Q: The target is a YHS domain-containing protein from Actinomycetes, possibly just one domain of it: MAHEHNHDHGHEHAHGGHSHTPAAAPGEELAQCPVMPGSMAVKAEAEAAGLVREYEGTTYYLCCDACAPMFDADPAQYVGA

The starting antibody Fv, numbered sequentially along each chain, is: VH: QVQLQQSGAELMKPGASVKISCKATGYISDSDLIEWVKQRPGHGLEWIGEIDPARGITHYNEKFKGKATFTADKSSNTAYMQLSSLTSEDSAVYYCARVSFDDDDNEFYWGQGTSVTVSS VL: DIKMTQSPSSMYASLGERVTITCKASQDIYNFLNWFQQKPGKSPKTLIYRTSNLADGVPSRFSGSGSGQDYSLTISSLEYEDMGIYYCLQDFRAPFTFGSGTKLEIK

In silico complex, binder last:
């Protein structure tokens, strides 16, 4: 019901209590990329592009294709080991 | 209130390599990223890439892959960019800038710039 | 890559005038938009980060606004020291990209 993204950007975020917040907890629509933490992933885009990872019970969203092989090679390096 | 001090101007010959330093002083965080930016006279600004000095992780603009190489020495709080196989197209002012990925500390702080001139 | 279209490329304005410079992104950048001022022979100086946050030491006559793809920098009352070139930068998604710049001159 309150999940509408729309033309009135600053006022209509779909925001709710989530059981999972990615490492940066930037909100419902975005997640901070664990590989490139200055960049953001759009959760829906990452899901569509196969850029979502599960590691030790936490969901991570990657911002680009280049980040995927880096994360897969050593996830612990990127999640604050 | 971090401050970035870059190495001095470089006059280089084609085909050589140059290494530019960027030393951070003042407030320094493990969340700091060092961005590298190119500016040619009469041209705009181009992002070359970034290094995460605490984790040693680098990301390059595809345009600069093979041209630029980033390293960092965390013990001296100094980041480096090496430019290889220099041509006249590499003549520019190069900036480092700091940004943090932590919380509300997302302000860019700029170094003073390093001029590289490649002459034939 | 996210293209940043900055307007105008140059402008003349009078002292005390309200000045607006715009950047349009080719896609939503979720307010990850910075504004810089550069004077001849100097490094860029950060004015605004995350669309609307005034950087430390920047006069309050500077403000930023926008959302989605459309962003603006406003100088409420132009002063002589505000002459220079203004750039936007999106830092939402690599490669990070700058607008082409706006040269601001006093007429």
């Amino acid at each position: 019901m309150a999940h509408e993204h729309n033309h009135d950007h600053g006022h209509e975020h779909a925001h709710g209590g989530h059981s999972h917040t990615p490492a940066a907890a930037p909100g419902e629509e975005l997640a901070q990329c664990p590989v490139m933490p200055g960049s953001m992933a759009v959760k829906a885009e990452a899901e569509a592009a196969g850029l979502v990872r599960e590691y030790e019970g936490t969901t991570y969203y990657l911002c680009c294709d280049a980040c995927a092989p880096m994360f897969d090679a050593d996830p612990a390096q990127y999640v604050g080991a | 209130q971090v401050q970035l001090q870059q190495s001095g101007a470089e006059l280089m010959k084609p085909g050589a390599s140059v290494k530019i330093s960027c030393k951070a002083t003042g407030y320094i965080s493990d969340s700091d990223l060092i961005e590298w930016v190119k500016q040619r006279p009469g041209h705009g600004l181009e992002w070359i890439g970034e290094i995460d000095p605490a984790r040693g992780i680098t990301h390059y603009n595809e345009k600069f892959k093979g041209k630029a190489t980033f390293t960092a020495d965390k013990s001296s709080n100094t980041a480096y960019m090496q430019l290889s196989s220099l041509t006249s197209e590499d003549s520019a002012v190069y900036y480092c800038a700091r940004v943090s990925f932590d919380d509300d500390d997302n302000e860019f702080y700029w170094g003073q710039g390093t001029s590289v001139t490649v002459s034939s | 890559d996210i293209k940043m279209t900055q307007s105008p490329s140059s402008m003349y304005a009078s002292l005390g005038e309200r000045v607006t410079i715009t950047c349009k992104a080719s896609q939503d950048i979720y307010n990850f938009l910075n504004w810089f001022q550069q004077k001849p022979g100097k490094s860029p100086k950060t004015l605004i980060y995350r669309t609307s946050n005034l950087a430390d030491g920047v006069p309050s006559r500077f403000s930023g606004s926008g959302s989605g793809q459309d962003y603006s920098l406003t100088i409420s009352s132009l002063e002589y020291e505000d002459m220079g070139i203004y750039y936007c930068l999106q830092d939402f998604r690599a490669p990070f990209t700058f607008g082409s710049g706006t040269k601001l001159e006093i007429k």

A: Every structure here, and every gain, loss or tie in binding, is computed rather than measured.

Q: In the starting design, heavy H59 in CDR-H2 hydrogen-bonds to the backbone of target V35 and contacts V35, M36 and M70. Heavy F101 in CDR-H3 lies against target P37 and bonds through its backbone to Q32. Is predicted binding impaired by heavy H59Y/F101Y?

A: Yes, severely. The variant has no reliable pose. Tyrosine is larger than either original residue and may crowd the target, but neither mutation can be blamed individually.

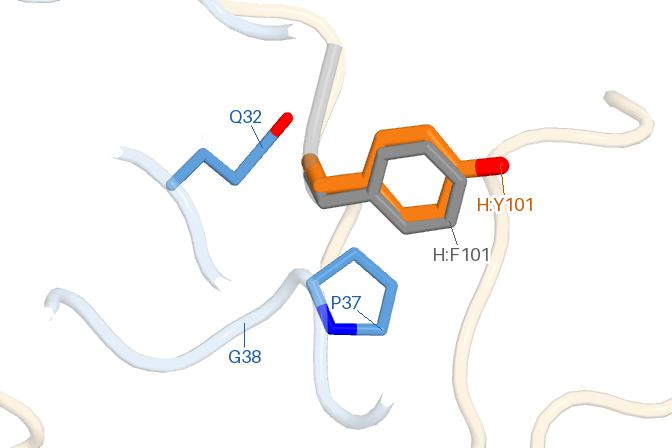
Heavy F101Y near target Q32, P37 and G38, with the old side chain gray, the new one orange and target residues blue. Only one of the repeated predictions is pictured each time, with dashes for its possible hydrogen bonds; only those that persist from model to model count as bonds in the text.

Q: Light R93 in CDR-L3 forms a salt bridge with target E45. Is light R93L predicted to be favourable or unfavourable for binding?

A: Very unfavourable, again without a trustworthy pose. Leucine has neither charge nor side-chain hydrogen bonds to offer, so this site probably needs arginine's long, polar reach.

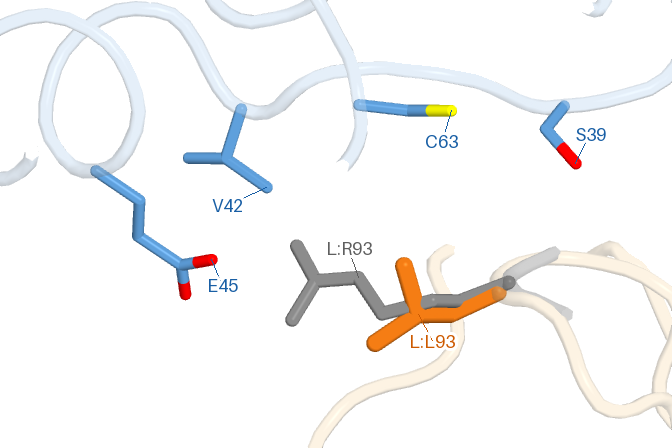
Light R93L with target S39, V42, E45 and C63.

Q: Heavy D102 in CDR-H3 has no steady contact, while light F96 in CDR-L3 rests on target M36. Does heavy D102E/light F96W strengthen predicted binding?

A: Yes, and this variant becomes the parent sequence. Light W96 lies against target G38 and hydrogen-bonds to its backbone, which phenylalanine's ring cannot do. Heavy E102 only grazes target H20. The pose shifts: heavy L33 gains target P37, heavy R55 loses it, heavy W47 leaves M36, and heavy H59 loses its bond to V35. The gain could come from either mutation or the rearrangement.

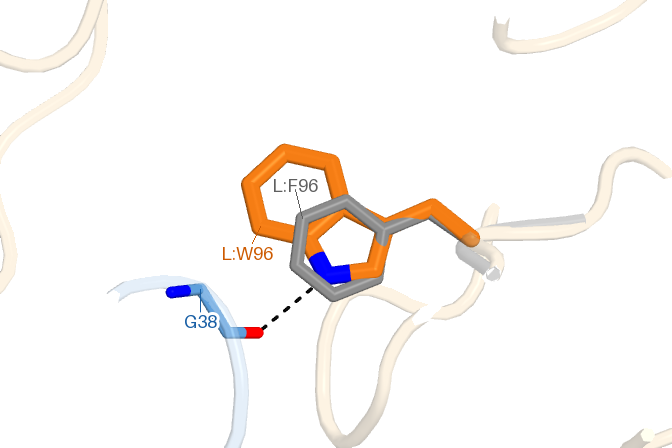
Light F96W beside target G38.

Q: Heavy D30 in CDR-H1 has no lasting contact, and light D91 in CDR-L3 just brushes target G38. Does heavy D30T/light D91N make the antibody a weaker binder in the model?

A: No, a stronger one, and both mutations are carried forward. Their contacts are unchanged, though the pose moves and heavy F101 settles against target Q32. Removing two negative charges may suit this acidic target, but that is an inference.

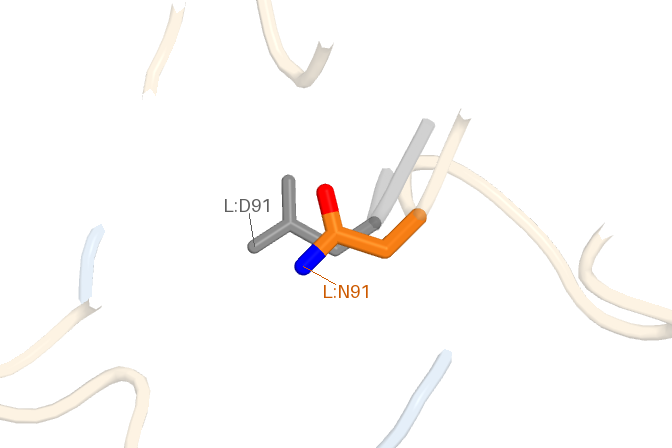
Light D91N, with no target residue close enough to be drawn.

Q: Heavy N106 in CDR-H3 has no steady contact. Light R93 now lies against target S39 and bonds to the M40 backbone. Tell me whether heavy N106W/light R93N leaves predicted binding better or worse than the parent sequence.

A: Worse. Heavy W106 only skims target Q32, P37 and G38, while light N93 keeps the M40 bond but loses S39. As the pose shifts, heavy R55 loses its bond to target P34, heavy F101 leaves M40, and light F32 leaves target L30. Either the added bulk or the shorter side chain could be responsible.

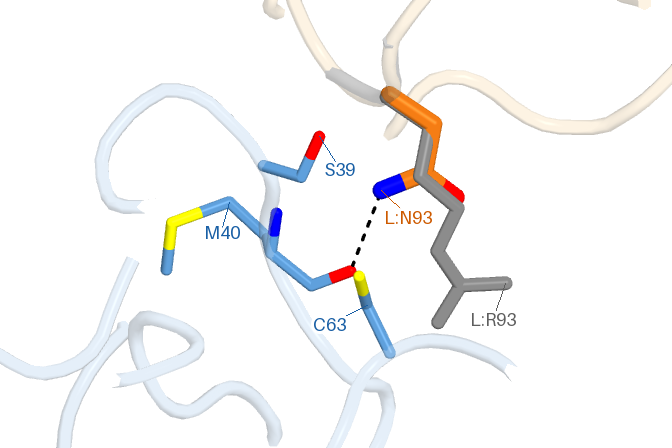
Light R93N with target S39, M40 and C63.

Q: Heavy I57 in CDR-H2 rests on target Y78, and light R93 still meets target S39 and M40. Is binding expected to suffer with heavy I57V/light R93Y?

A: Yes, badly, and no dependable pose emerges. Valine may reach target Y78 less well, but light R93 is the stronger suspect, since replacing it alone was also very costly.

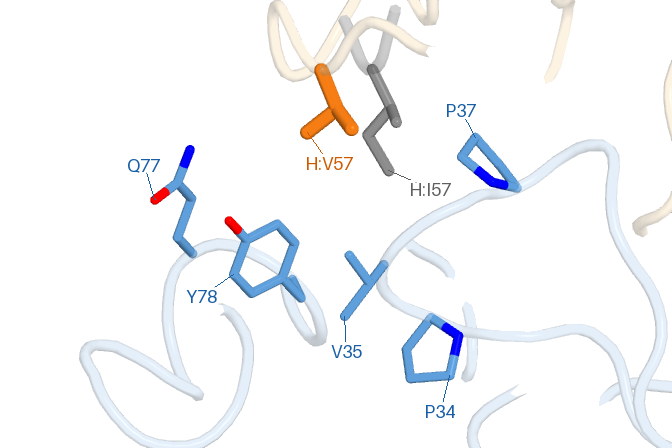
Heavy I57V with target P34, V35, P37, Q77 and Y78.

Q: Light Y30 in CDR-L1 covers target E29, L30 and V42. Does the model find light Y30I favourable or unfavourable?

A: Unfavourable. Light I30 touches target E28 and L30 but gives up E29 and V42. In the shifted pose, light F92 leaves target L30 and light D28 approaches target E28. Reduced coverage and repulsion between those two acids may both contribute.

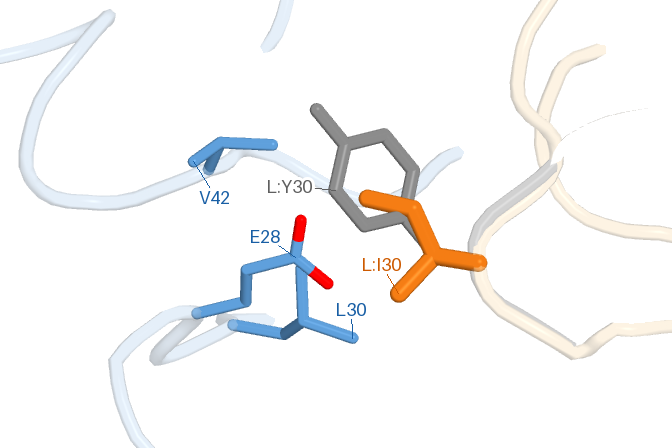
Light Y30I with target E28, L30 and V42.

Q: Light W96 lies on target G38 and bonds to its backbone. Does light W96S strengthen computed binding?

A: No, it stays about the same, and the parent sequence is kept. Serine makes no steady contact, but the pose adjusts so that heavy F101 covers target G38 and light R93 reaches target C63. These contacts may compensate, and the tryptophan looks dispensable here.

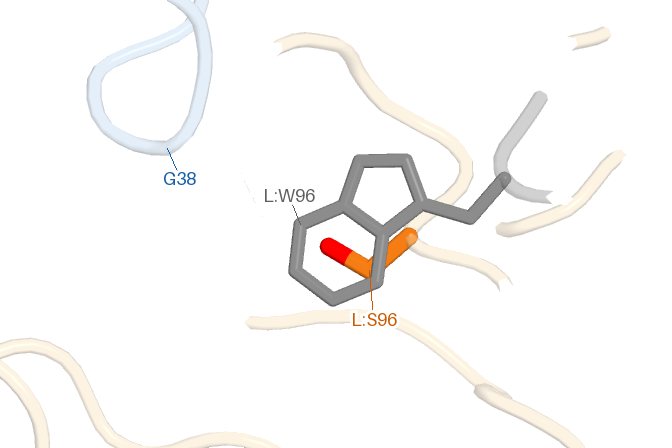
Light W96S beside target G38.

Q: Heavy R55 in CDR-H2 bonds to the backbones of target P34 and Y78 and lies against Y78 and A81. Heavy E102 has no steady partner. Is heavy R55W/E102D predicted to be a weaker binder?

A: Yes, weaker. The pose changes, heavy W55 contacts only target G80, and heavy D102 has no partner either. Losing arginine's two backbone bonds is the likelier cause, though the mutations come together.

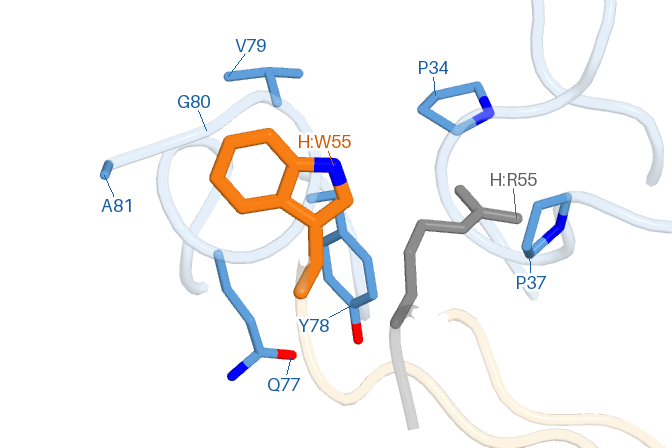
Heavy R55W with target P34, P37 and Q77 through A81.

Q: Heavy R55 links target P34 and Y78 in the parent sequence. Does heavy R55P alone leave modelled binding better or worse?

A: Worse. Proline scarcely reaches target Q77 in a shifted pose. It cannot donate hydrogen bonds and may also constrain the CDR. This single mutation supports the idea that arginine's bridge matters.

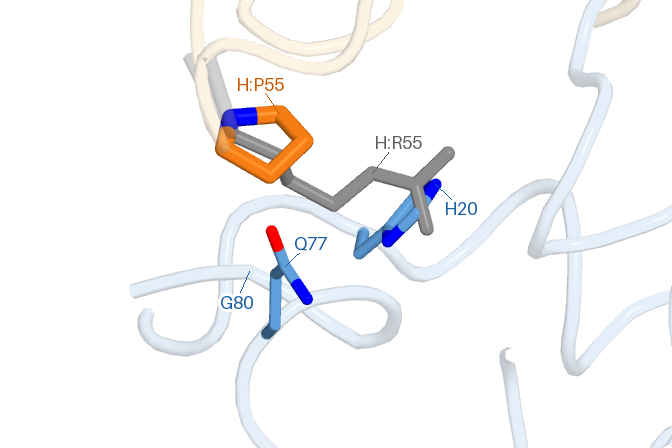
Heavy R55P with target H20, Q77 and G80.

Q: Heavy H59 now rests on target M36, and light Y30 on target E29, L30 and V42. Is predicted binding impaired by heavy H59V/light Y30L?

A: No, it is roughly preserved, and the parent sequence stays. Heavy V59 keeps target M36, while light L30 touches only target E28. The pose shifts and light F92 again leaves target L30. So losing tyrosine's coverage is not always costly. Leucine may fit better than isoleucine, or valine may offset a loss; the contacts don't settle it.

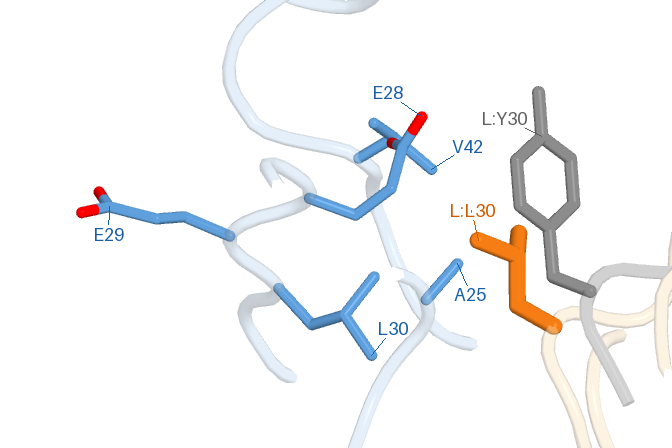
Light Y30L with target A25, E28, E29, L30 and V42.

Q: Heavy R55 bonds to target P34 and Y78, and light W96 to target G38. Is heavy R55V/light W96T favourable or unfavourable in the predictions?

A: Strongly unfavourable. Heavy V55 only brushes target Q77, and light T96 has no lasting contact, although heavy F101 moves onto target G38. Since serine was tolerated at light 96, the missing arginine probably dominates, perhaps compounded by losing both side chains together.

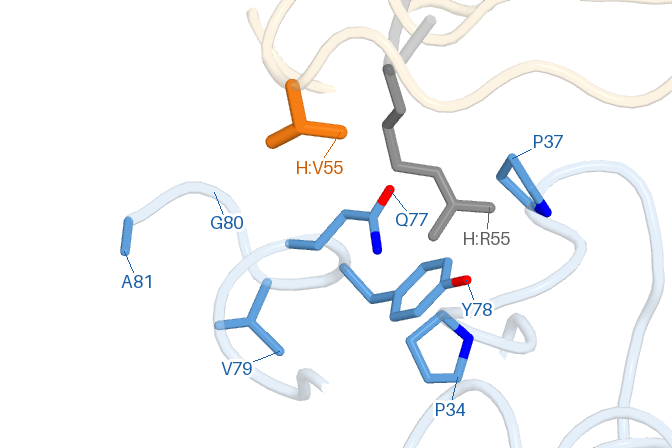
Heavy R55V with target P34, P37 and Q77 through A81.

Q: Heavy D103 in CDR-H3 has no steady target contact. Is heavy D103N expected to strengthen binding?

A: No, it stays about the same. Asparagine finds no partner either, so removing a negative charge is not automatically helpful.

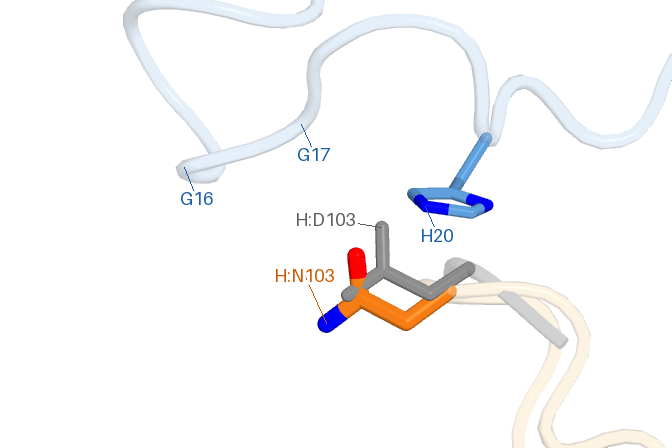
Heavy D103N with target G16, G17 and H20.

Q: Does heavy D103S, at that same unengaged position, weaken predicted binding?

A: No, it is essentially unchanged. The pose shifts and serine grazes target H3, near the N-terminus. This position seems tolerant of small polar residues, and neither mutation is kept.

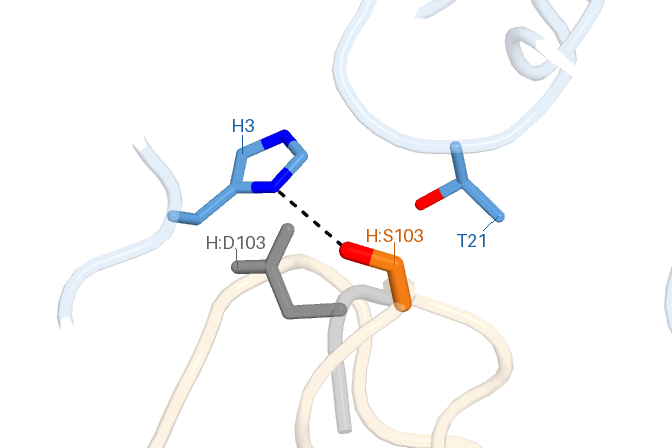
Heavy D103S with target H3 and T21.

Q: Heavy I57 sits against target Y78. Tell me whether heavy I57Y leaves computed binding better or worse than the parent sequence.

A: Much worse. Tyrosine contacts target Q77 and Y78 and bonds to both backbones, but the pose moves and heavy R55 loses its bond to target P34. The larger ring may disturb the arginine's bridge, a cost the new contacts apparently cannot repay.

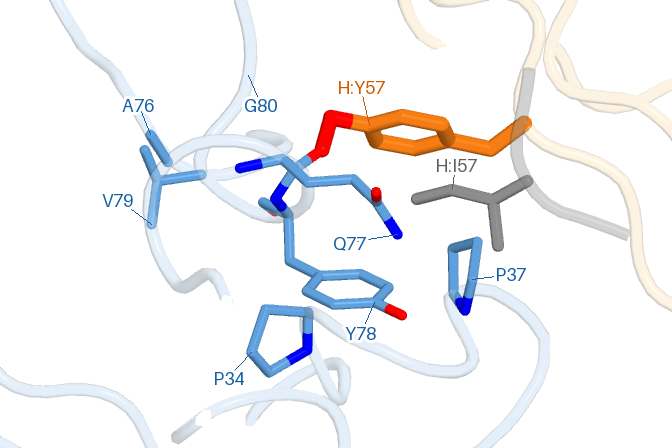
Heavy I57Y with target P34, P37 and A76 through G80.

Q: Light A94 in CDR-L3 bonds through its backbone to target S39. Is binding impaired by light A94I in the model?

A: Not at all; it is enhanced, and this variant becomes the parent sequence. With a shift in pose, isoleucine keeps that bond and adds contact with target M36 and G38. It probably fills space beside the methionine that alanine leaves open.

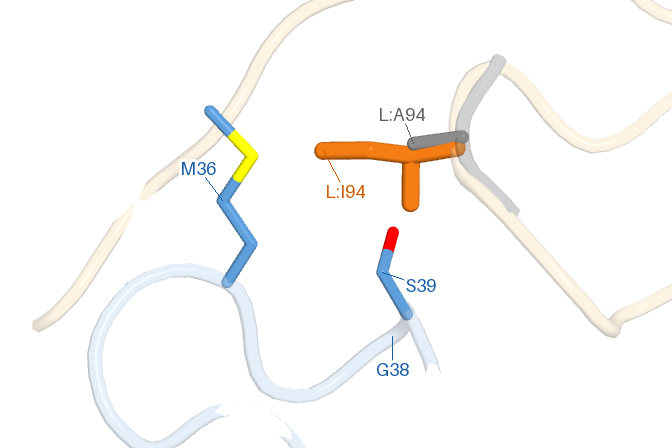
Light A94I with target M36, G38 and S39.

Q: Heavy L33 in CDR-H1 rests on target P37, and heavy E50 in CDR-H2 bonds to the backbone of target G38. Is heavy L33M/E50R predicted to be favourable or unfavourable?

A: Very unfavourable, with no credible pose. Reversing the charge and lengthening the side chain so near the target's loop is a plausible cause, though methionine's share is unknown.

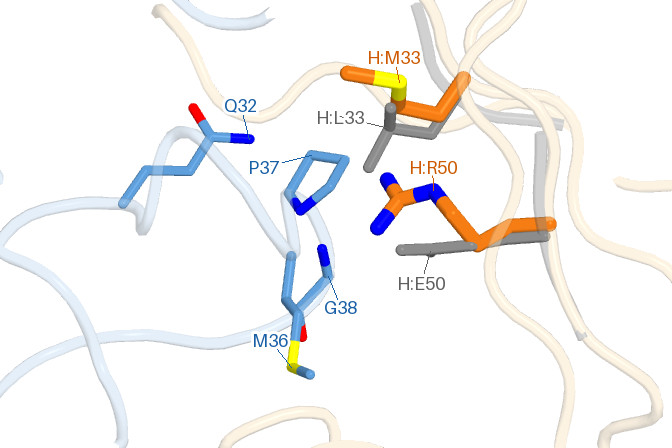
Heavy L33M/E50R with target Q32, M36, P37 and G38.

Q: Which design is best overall?

A: The one carrying heavy D30T/D102E and light D91N/A94I/F96W. It is predicted to bind far better than the start, with a confidently modelled interface: VH: QVQLQQSGAELMKPGASVKISCKATGYISTSDLIEWVKQRPGHGLEWIGEIDPARGITHYNEKFKGKATFTADKSSNTAYMQLSSLTSEDSAVYYCARVSFEDDDNEFYWGQGTSVTVSS VL: DIKMTQSPSSMYASLGERVTITCKASQDIYNFLNWFQQKPGKSPKTLIYRTSNLADGVPSRFSGSGSGQDYSLTISSLEYEDMGIYYCLQNFRIPWTFGSGTKLEIK

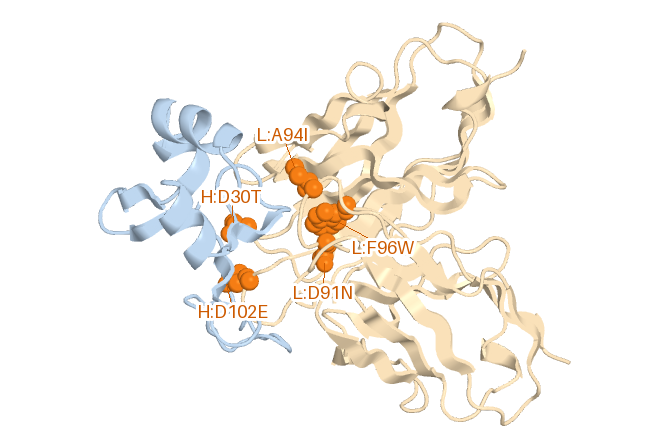
The final complex, with the target pale blue, the binder pale orange and side chains that differ from the start as orange spheres.

Q: What does this target want from a binder?

A: The predictions favor a close fit around the target's P34–G38 loop, combining backbone hydrogen bonds with compact nonpolar side chains. Heavy R55 bridges the target P34 and Y78 backbones, heavy E50 bonds to G38, and heavy L33 and I57 cover P37. Isoleucine at light 94 meets target M36 and G38, the only gain traced to a single mutation.

On the target's neighbouring strands, they favor aromatic cover of L30, M40 and V42 by light Y30, F32 and F92, along with arginine at light 93, which bonds to the target M40 backbone. Light 96 and heavy 103 look more forgiving.

The predictions argue against replacing heavy R55 or light R93, and against tyrosine at heavy 57 or isoleucine at light 30. Heavy H59Y/F101Y and L33M/E50R also fare badly, though only as pairs. Extra contacts seem worthwhile only when the existing anchors stay in place.